Side-chain swaps in a nanobody directed at a bacterial MmcQ/YjbR protein

The target was a bacterial DNA-binding protein of the MmcQ/YjbR family. Its site combined strand residues with neighbouring loops and a short helical stretch, presenting aromatic, aliphatic and charged side chains. All structures and outcomes described here were computed, and none was measured in an experiment.

The target sequence was: MDLETIRDFALSFKESSEGFPFDSDTLVFKVAGKMFLLVSLEYNPIKMSLKHLPEKGLDYREQYSSVEGAYHMNKTHWSSVVLDGSIDWETLRSWIQDSHDLVVSSLPKYKQKELRGDA

The starting nanobody, of 125 residues, was: QVQLVESGGGSVQAGGSLRLSCAASGQTGIINVLGWFRQAPGKEREGVAALLLVIGHPYYADSVKGRFTVSLDNAKNTVYLQMNSLKPEDTALYYCAASTDDDIEIFNPADYDYWGQGTQVTVSA

Computed backbone of the complex, before any changes:
Amino acid sequence: MDLETIRDFALSFKESSEGFPFDSDTLVFKVAGKMFLLVSLEYNPIKMSLKHLPEKGLDYREQYSSVEGAYHMNKTHWSSVVLDGSIDWETLRSWIQDSHDLVVSSLPKYKQKELRGDA
Amino acid sequence: QVQLVESGGGSVQAGGSLRLSCAASGQTGIINVLGWFRQAPGKEREGVAALLLVIGHPYYADSVKGRFTVSLDNAKNTVYLQMNSLKPEDTALYYCAASTDDDIEIFNPADYDYWGQGTQVTVSA
């Protein structure tokens, strides 16, 4: 699994963008201005962080040792994944899709229709 | 509403250490970023360290990397700045700040919504 594959998929979503809002080593993907995926390039293997429902985060961390939780103030909706090859791309892709969809679901209804209807 | 109270400032000799605390209270669940800023006399306020709470990742200004460490005590809703190998250039009023927005420039003071009153750090040669 390489960074270009992750980038290509994350940028395939309508109104998605990438940037480095924090430093030159944290690549952030946004949809309609809201973060749905972060890639920490300073690590080897690189880490990927994504949003999920709290119960899903518990499932990921229980099933995969490469998945870590975030800090307690916002920790229940975000997890970080060490991309060490233990989790296949189809699984990671589905988690990225779910993160994107969760962030979109928090947007105003008219924006949700715009983003989903033109997929 | 979020309230931030800094403590732990003081005077130390160069090479010494201090630990600053920032106790957060109120609606702390809406905080996405906690940052430490400093301002020396006659200078602009500058970012020192920050903690992106959504993923638990620390960020540091180049001038303090390897010397300063930010950490969080979950039980006390308190962020610490451990400052080691202090230099006279670190002398400043240190501020704790919080942002409720995750789409920010992490060391831009204008992107932070809540500020503490500051705690003075003085490092003598």

Residues were numbered sequentially along each chain, without an antibody numbering scheme. Each variant carried one swap in the binder and was compared with the running best, initially the starting design.

The first variant had proline in place of Val54, a CDR2 residue resting against the target's Trp78. The predicted effect was strongly negative. No reliable pose emerged, perhaps because proline restricts the backbone and removes its amide hydrogen, which this loop may not accommodate.

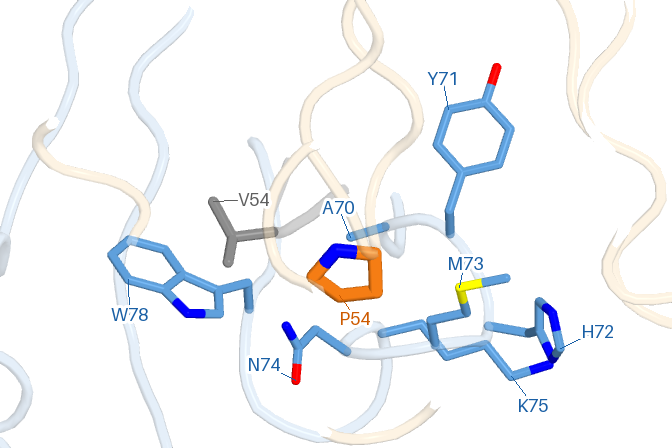
Proline in place of Val54, laid onto the earlier pose near the target's Met73 and Trp78, with the old side chain gray, the new one orange and target residues blue. Dashes in these pictures mark polar contacts in a single prediction; the description keeps to bonds found in a majority of the models.

Next came leucine in place of Ile55, which lay in CDR2 against the target's strand residues Leu38 and Ser49. The predicted effect was negative, and the complex could not be modelled with confidence. Since the two side chains are isomers, shape probably mattered here beyond hydrophobicity alone.

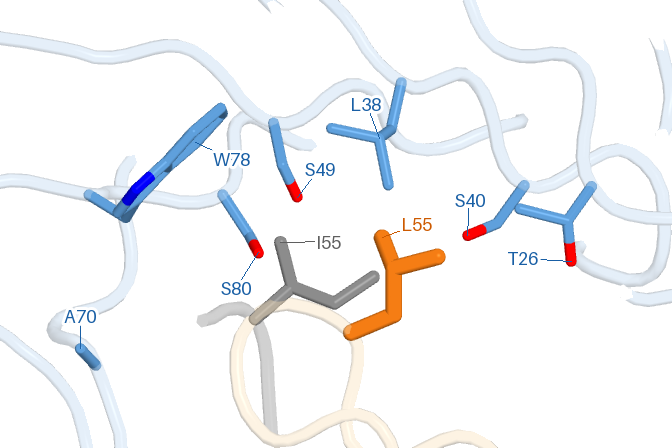
Leucine in place of Ile55, with the target's Leu38, Ser49 and Trp78.

In CDR3, tryptophan was tried in place of Asp103, which formed a salt bridge with the target's Lys30. The predicted effect was essentially neutral, and the starting design was retained. The indole ring lay against the target's Gly19, Pro21, Val28 and Lys30, while binder Asp102 reached the target's Lys34. The added contact may have offset the lost charge pair.

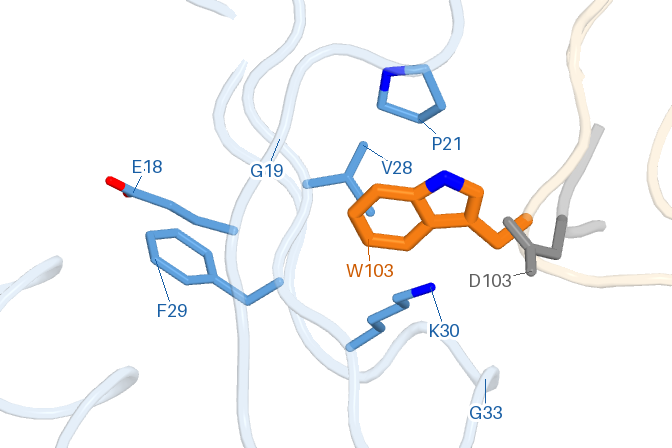
Tryptophan in place of Asp103, with the target's Gly19, Pro21, Val28 and Lys30.

The adjacent position received glutamate in place of Asp102, which touched the target's Met35. The predicted effect was strongly positive, and this variant became the running best. Glutamate kept the Met35 contact, while binder Leu52, Leu53 and Asp103 gained contacts with the target's Met35, Lys75 and Lys34, respectively. Binder Ile55 left the target's Leu38, and Asp103 lost its bridge to Lys30. The extra methylene may have let the loops settle more favourably, although the residue's own contacts did not explain the gain.

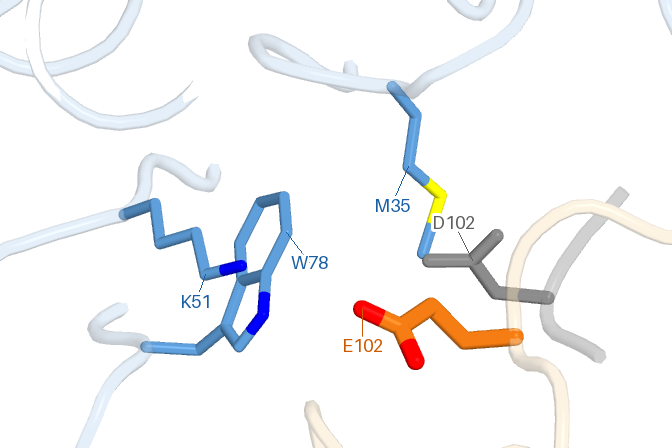
Glutamate in place of Asp102, with the target's Met35, Lys51 and Trp78.

On this background, proline was again put in place of Val54, still in contact with the target's Trp78. A large negative effect was predicted. The pose was once more uncertain, suggesting that the difficulty lay with proline at this position, whichever acid occupied position 102.

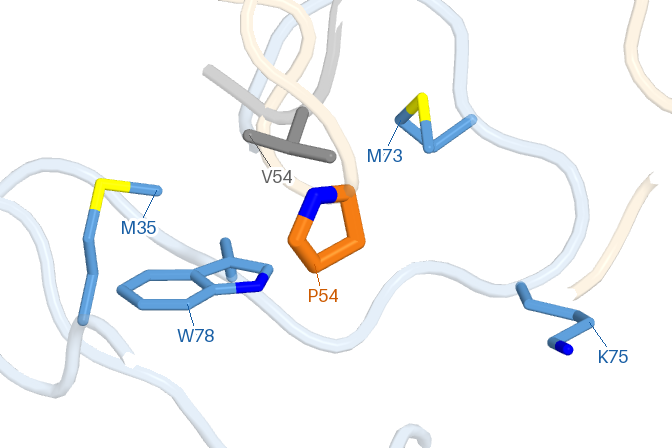
Proline in place of Val54, with the target's Met35, Met73, Lys75 and Trp78.

Another variant carried aspartate in place of Ile106, a CDR3 residue that touched the target's Phe22 and made a backbone-to-backbone hydrogen bond with its Pro21. The predicted effect was sharply negative. No dependable pose was obtained, plausibly because a carboxylate is costly to strip of water beside nonpolar rings.

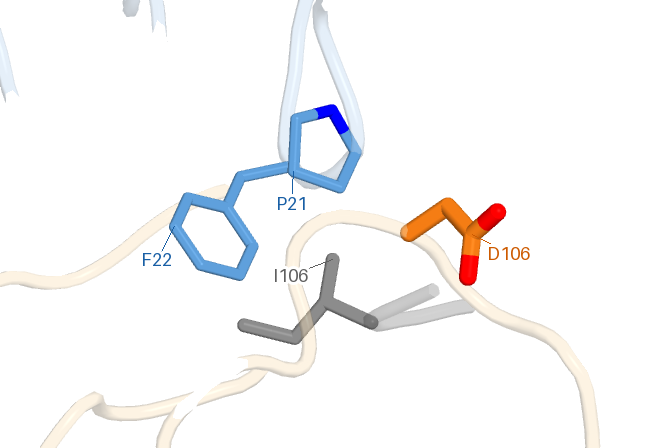
Aspartate in place of Ile106, laid onto the earlier pose beside the target's Pro21 and Phe22.

Arginine was then placed in CDR2 in place of Tyr59, which contacted the target's Phe22, Asp23 and Thr26 and hydrogen-bonded to the threonine. This swap had a strongly negative predicted effect. Arginine formed a salt bridge with Asp23 but gave up Phe22 and Thr26, and the pose shifted. CDR1 gained contacts with the target's Met73 and Asn74, while binder Leu52 and Asp103 lost theirs with its Met35. The new charge pair apparently could not replace the aromatic ring's broad footing.

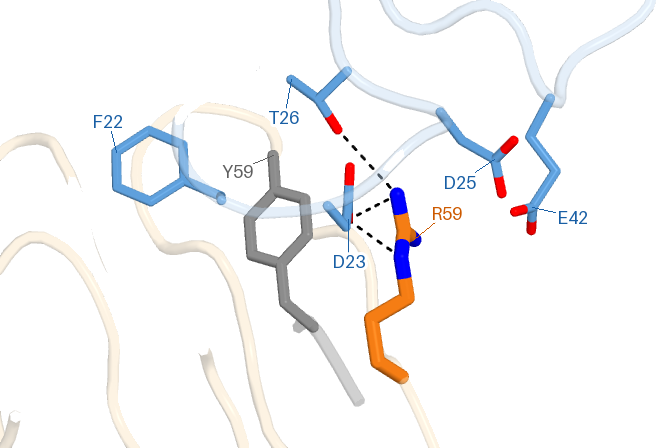
Arginine in place of Tyr59, with the target's Phe22, Asp23 and Thr26.

Position 106 was revisited with alanine in place of Ile106, the binder residue beside the target's Pro21 and Phe22. The predicted effect was positive, and the swap joined Glu102 in the running best. Alanine preserved both the backbone hydrogen bond and the Phe22 contact. Binder Glu102 now touched the target's Trp78 and formed a salt bridge with its Lys51, and framework Lys65 paired with the target's Asp25, although Tyr59 lost its hydrogen bond to Thr26. A small, nonpolar side chain may have allowed closer seating without the burden of aspartate's charge.

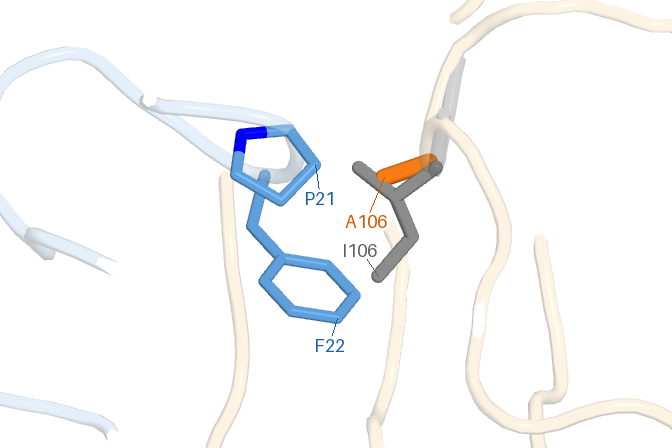
Alanine in place of Ile106, with the target's Pro21 and Phe22.

The following variant had asparagine in place of Asp103, which by then formed a salt bridge with the target's Lys34 and a hydrogen bond to its Met35 backbone. The effect was predicted to be strongly negative. Asparagine kept the hydrogen bond and still touched Lys34, but the bridge disappeared, as did the contacts of binder Glu102 with the target's Lys51 and Trp78. The charge seemed important in this arrangement, whereas the earlier tryptophan had replaced an aspartate with a different partner and supplied extra contact of its own.

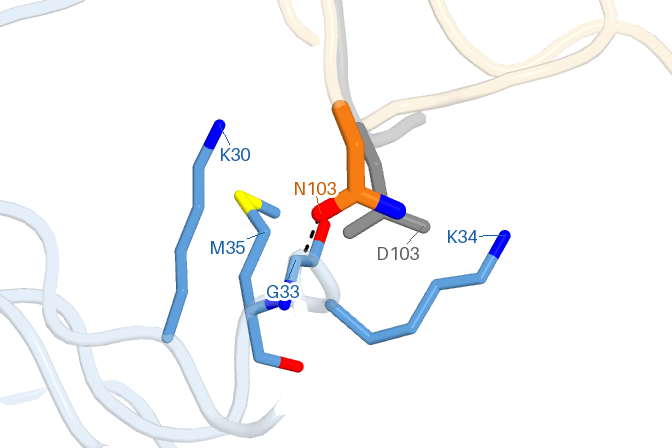
Asparagine in place of Asp103, with the target's Lys34 and Met35.

In CDR1, serine was tried in place of Asn32, which hydrogen-bonded to the target's Lys75. The prediction showed a large negative effect. Serine only grazed the target's Asn74, and the bridge from binder Lys65 to the target's Asp25 also broke. The shorter side chain probably could not reach Lys75.

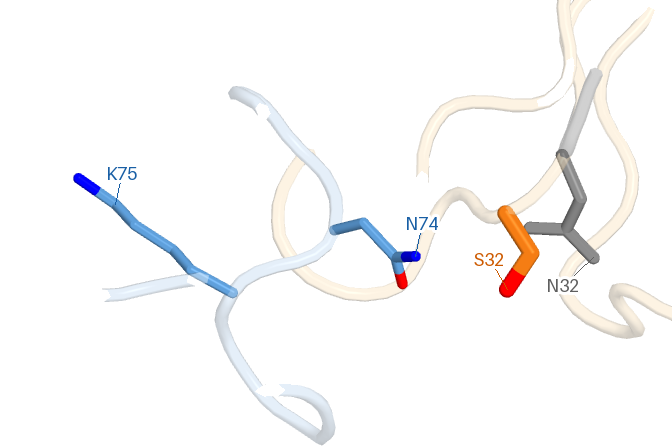
Serine in place of Asn32, with the target's Asn74 and Lys75.

The same loop received serine in place of Gly29, whose backbone hydrogen-bonded to the target's Lys75. The predicted effect was negligible, and the swap was not carried forward. The bond persisted, as might be expected of one needing no side chain. New contacts from binder Leu53 to the target's His72, and from framework Asn74 to the backbone of the target's Tyr71, brought no evident benefit.

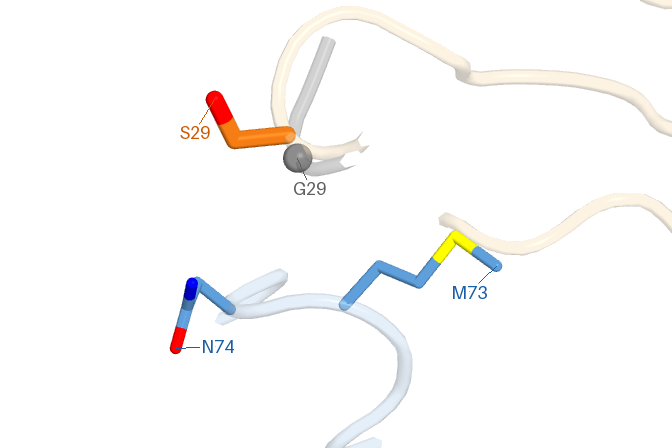
Serine in place of Gly29, with the target's Met73 and Asn74.

Phenylalanine was next put in place of Leu52, a CDR2 residue touching the target's Phe22 and Met35. Here the predicted effect was markedly negative. The ring kept Phe22 but lost Met35. Despite some gains elsewhere, binder Asn32 and His57 lost hydrogen bonds to the target's Lys75 and Tyr43, and binder Ile55 parted from Trp78. The larger ring seemed to have pushed the surrounding contacts out of alignment.

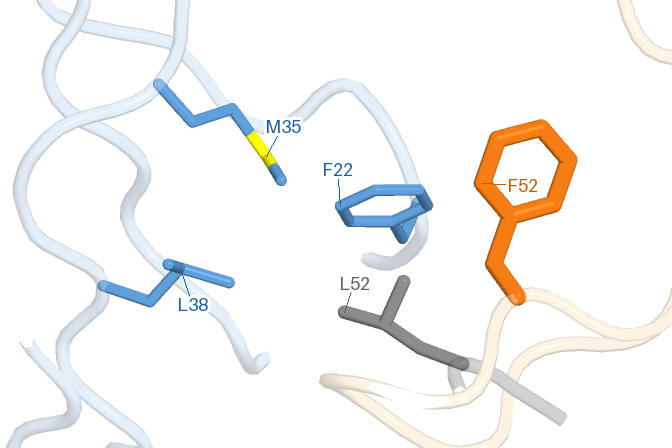
Phenylalanine in place of Leu52, with the target's Phe22, Met35 and Leu38.

Phenylalanine was also tried in place of Ile55, which now lay against the target's Ser49 and Trp78. Its predicted effect was strongly negative. The ring touched the target's Leu38 and Ser49 but no longer Trp78. Together with the leucine result, this suggested a preference for isoleucine's compact shape, branched close to the backbone.

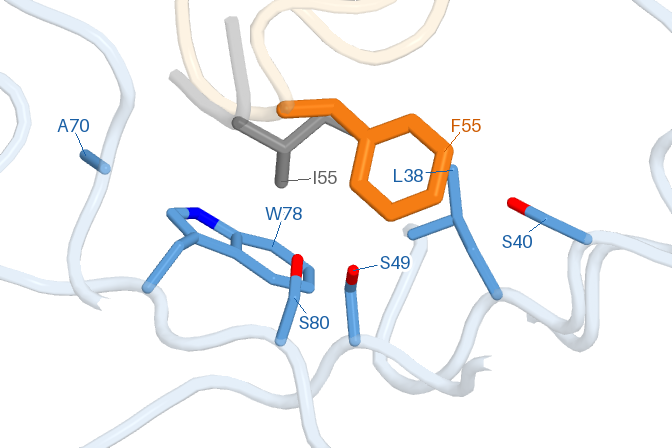
Phenylalanine in place of Ile55, with the target's Leu38, Ser49 and Trp78.

A further CDR2 variant had glutamine in place of His57, which hydrogen-bonded to the target's Glu42 and Tyr43 and rested against the tyrosine. A positive effect was predicted, and glutamine entered the running best alongside Glu102 and Ala106. It retained both interactions with Tyr43 but dropped the bond to Glu42. The flexible amide may have met the tyrosine more comfortably, though the contacts alone did not account for the improvement.

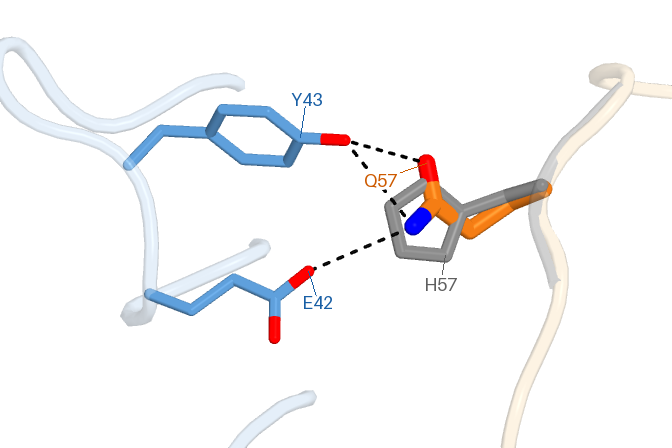
Glutamine in place of His57, with the target's Glu42 and Tyr43.

In CDR3, tryptophan was introduced in place of Glu105, which touched the target's Pro21. The predicted effect proved strongly negative. Tryptophan reached the target's Phe20 as well as Pro21, and other contacts rearranged around its His72 and Met73. However, binder Glu102 lost a hydrogen bond to the target's Trp78, and binder Leu53 left Lys75. The added bulk probably disturbed the seating of the whole nanobody.

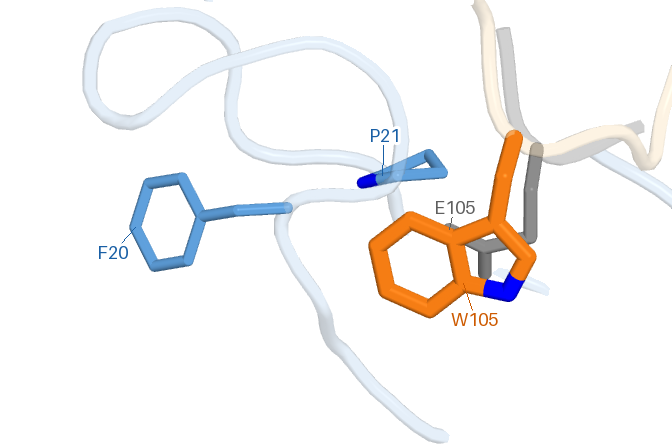
Tryptophan in place of Glu105, with the target's Phe20 and Pro21.

The best design overall thus carried glutamine in place of His57, glutamate in place of Asp102 and alanine in place of Ile106. Its interface was modelled with confidence, and the predicted effect relative to the start was strongly positive.

Its sequence was: QVQLVESGGGSVQAGGSLRLSCAASGQTGIINVLGWFRQAPGKEREGVAALLLVIGQPYYADSVKGRFTVSLDNAKNTVYLQMNSLKPEDTALYYCAASTDEDIEAFNPADYDYWGQGTQVTVSA

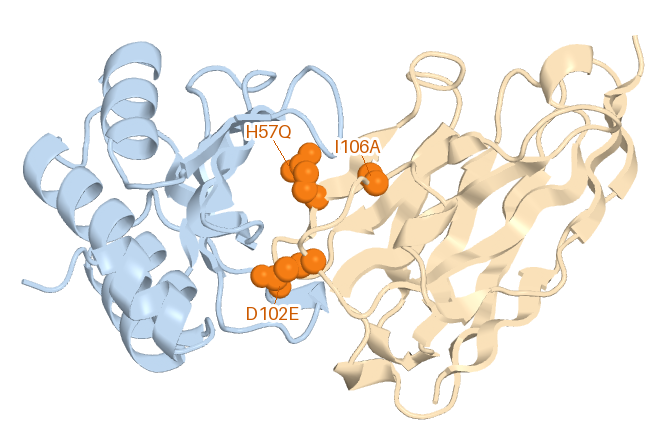
The final complex, with the target pale blue, the binder pale orange and the side chains that differ from the start as orange spheres.

Taken together, the predictions favoured a binder that covered the target's exposed aromatic residues with closely fitting side chains. Around the target's Phe22, these were leucine at binder position 52, tyrosine at 59 and a small, nonpolar alanine at 106, whose backbone bonded to Pro21. Against Trp78 they were the branched Val54 and Ile55. The favoured polar groups were a long acid at 102 reaching the target's Lys51 and Trp78, an acid at 103 for its Lys34 and Met35 backbone, and amides at 32 and 57 for its Lys75 and Tyr43.

The predictions argued against proline at 54, leucine at 55, large aromatic rings at 52, 55 and 105, and charge at 59 or 106. They also disfavoured shortening Asn32, or neutralising Asp103 once it was paired with the target's Lys34.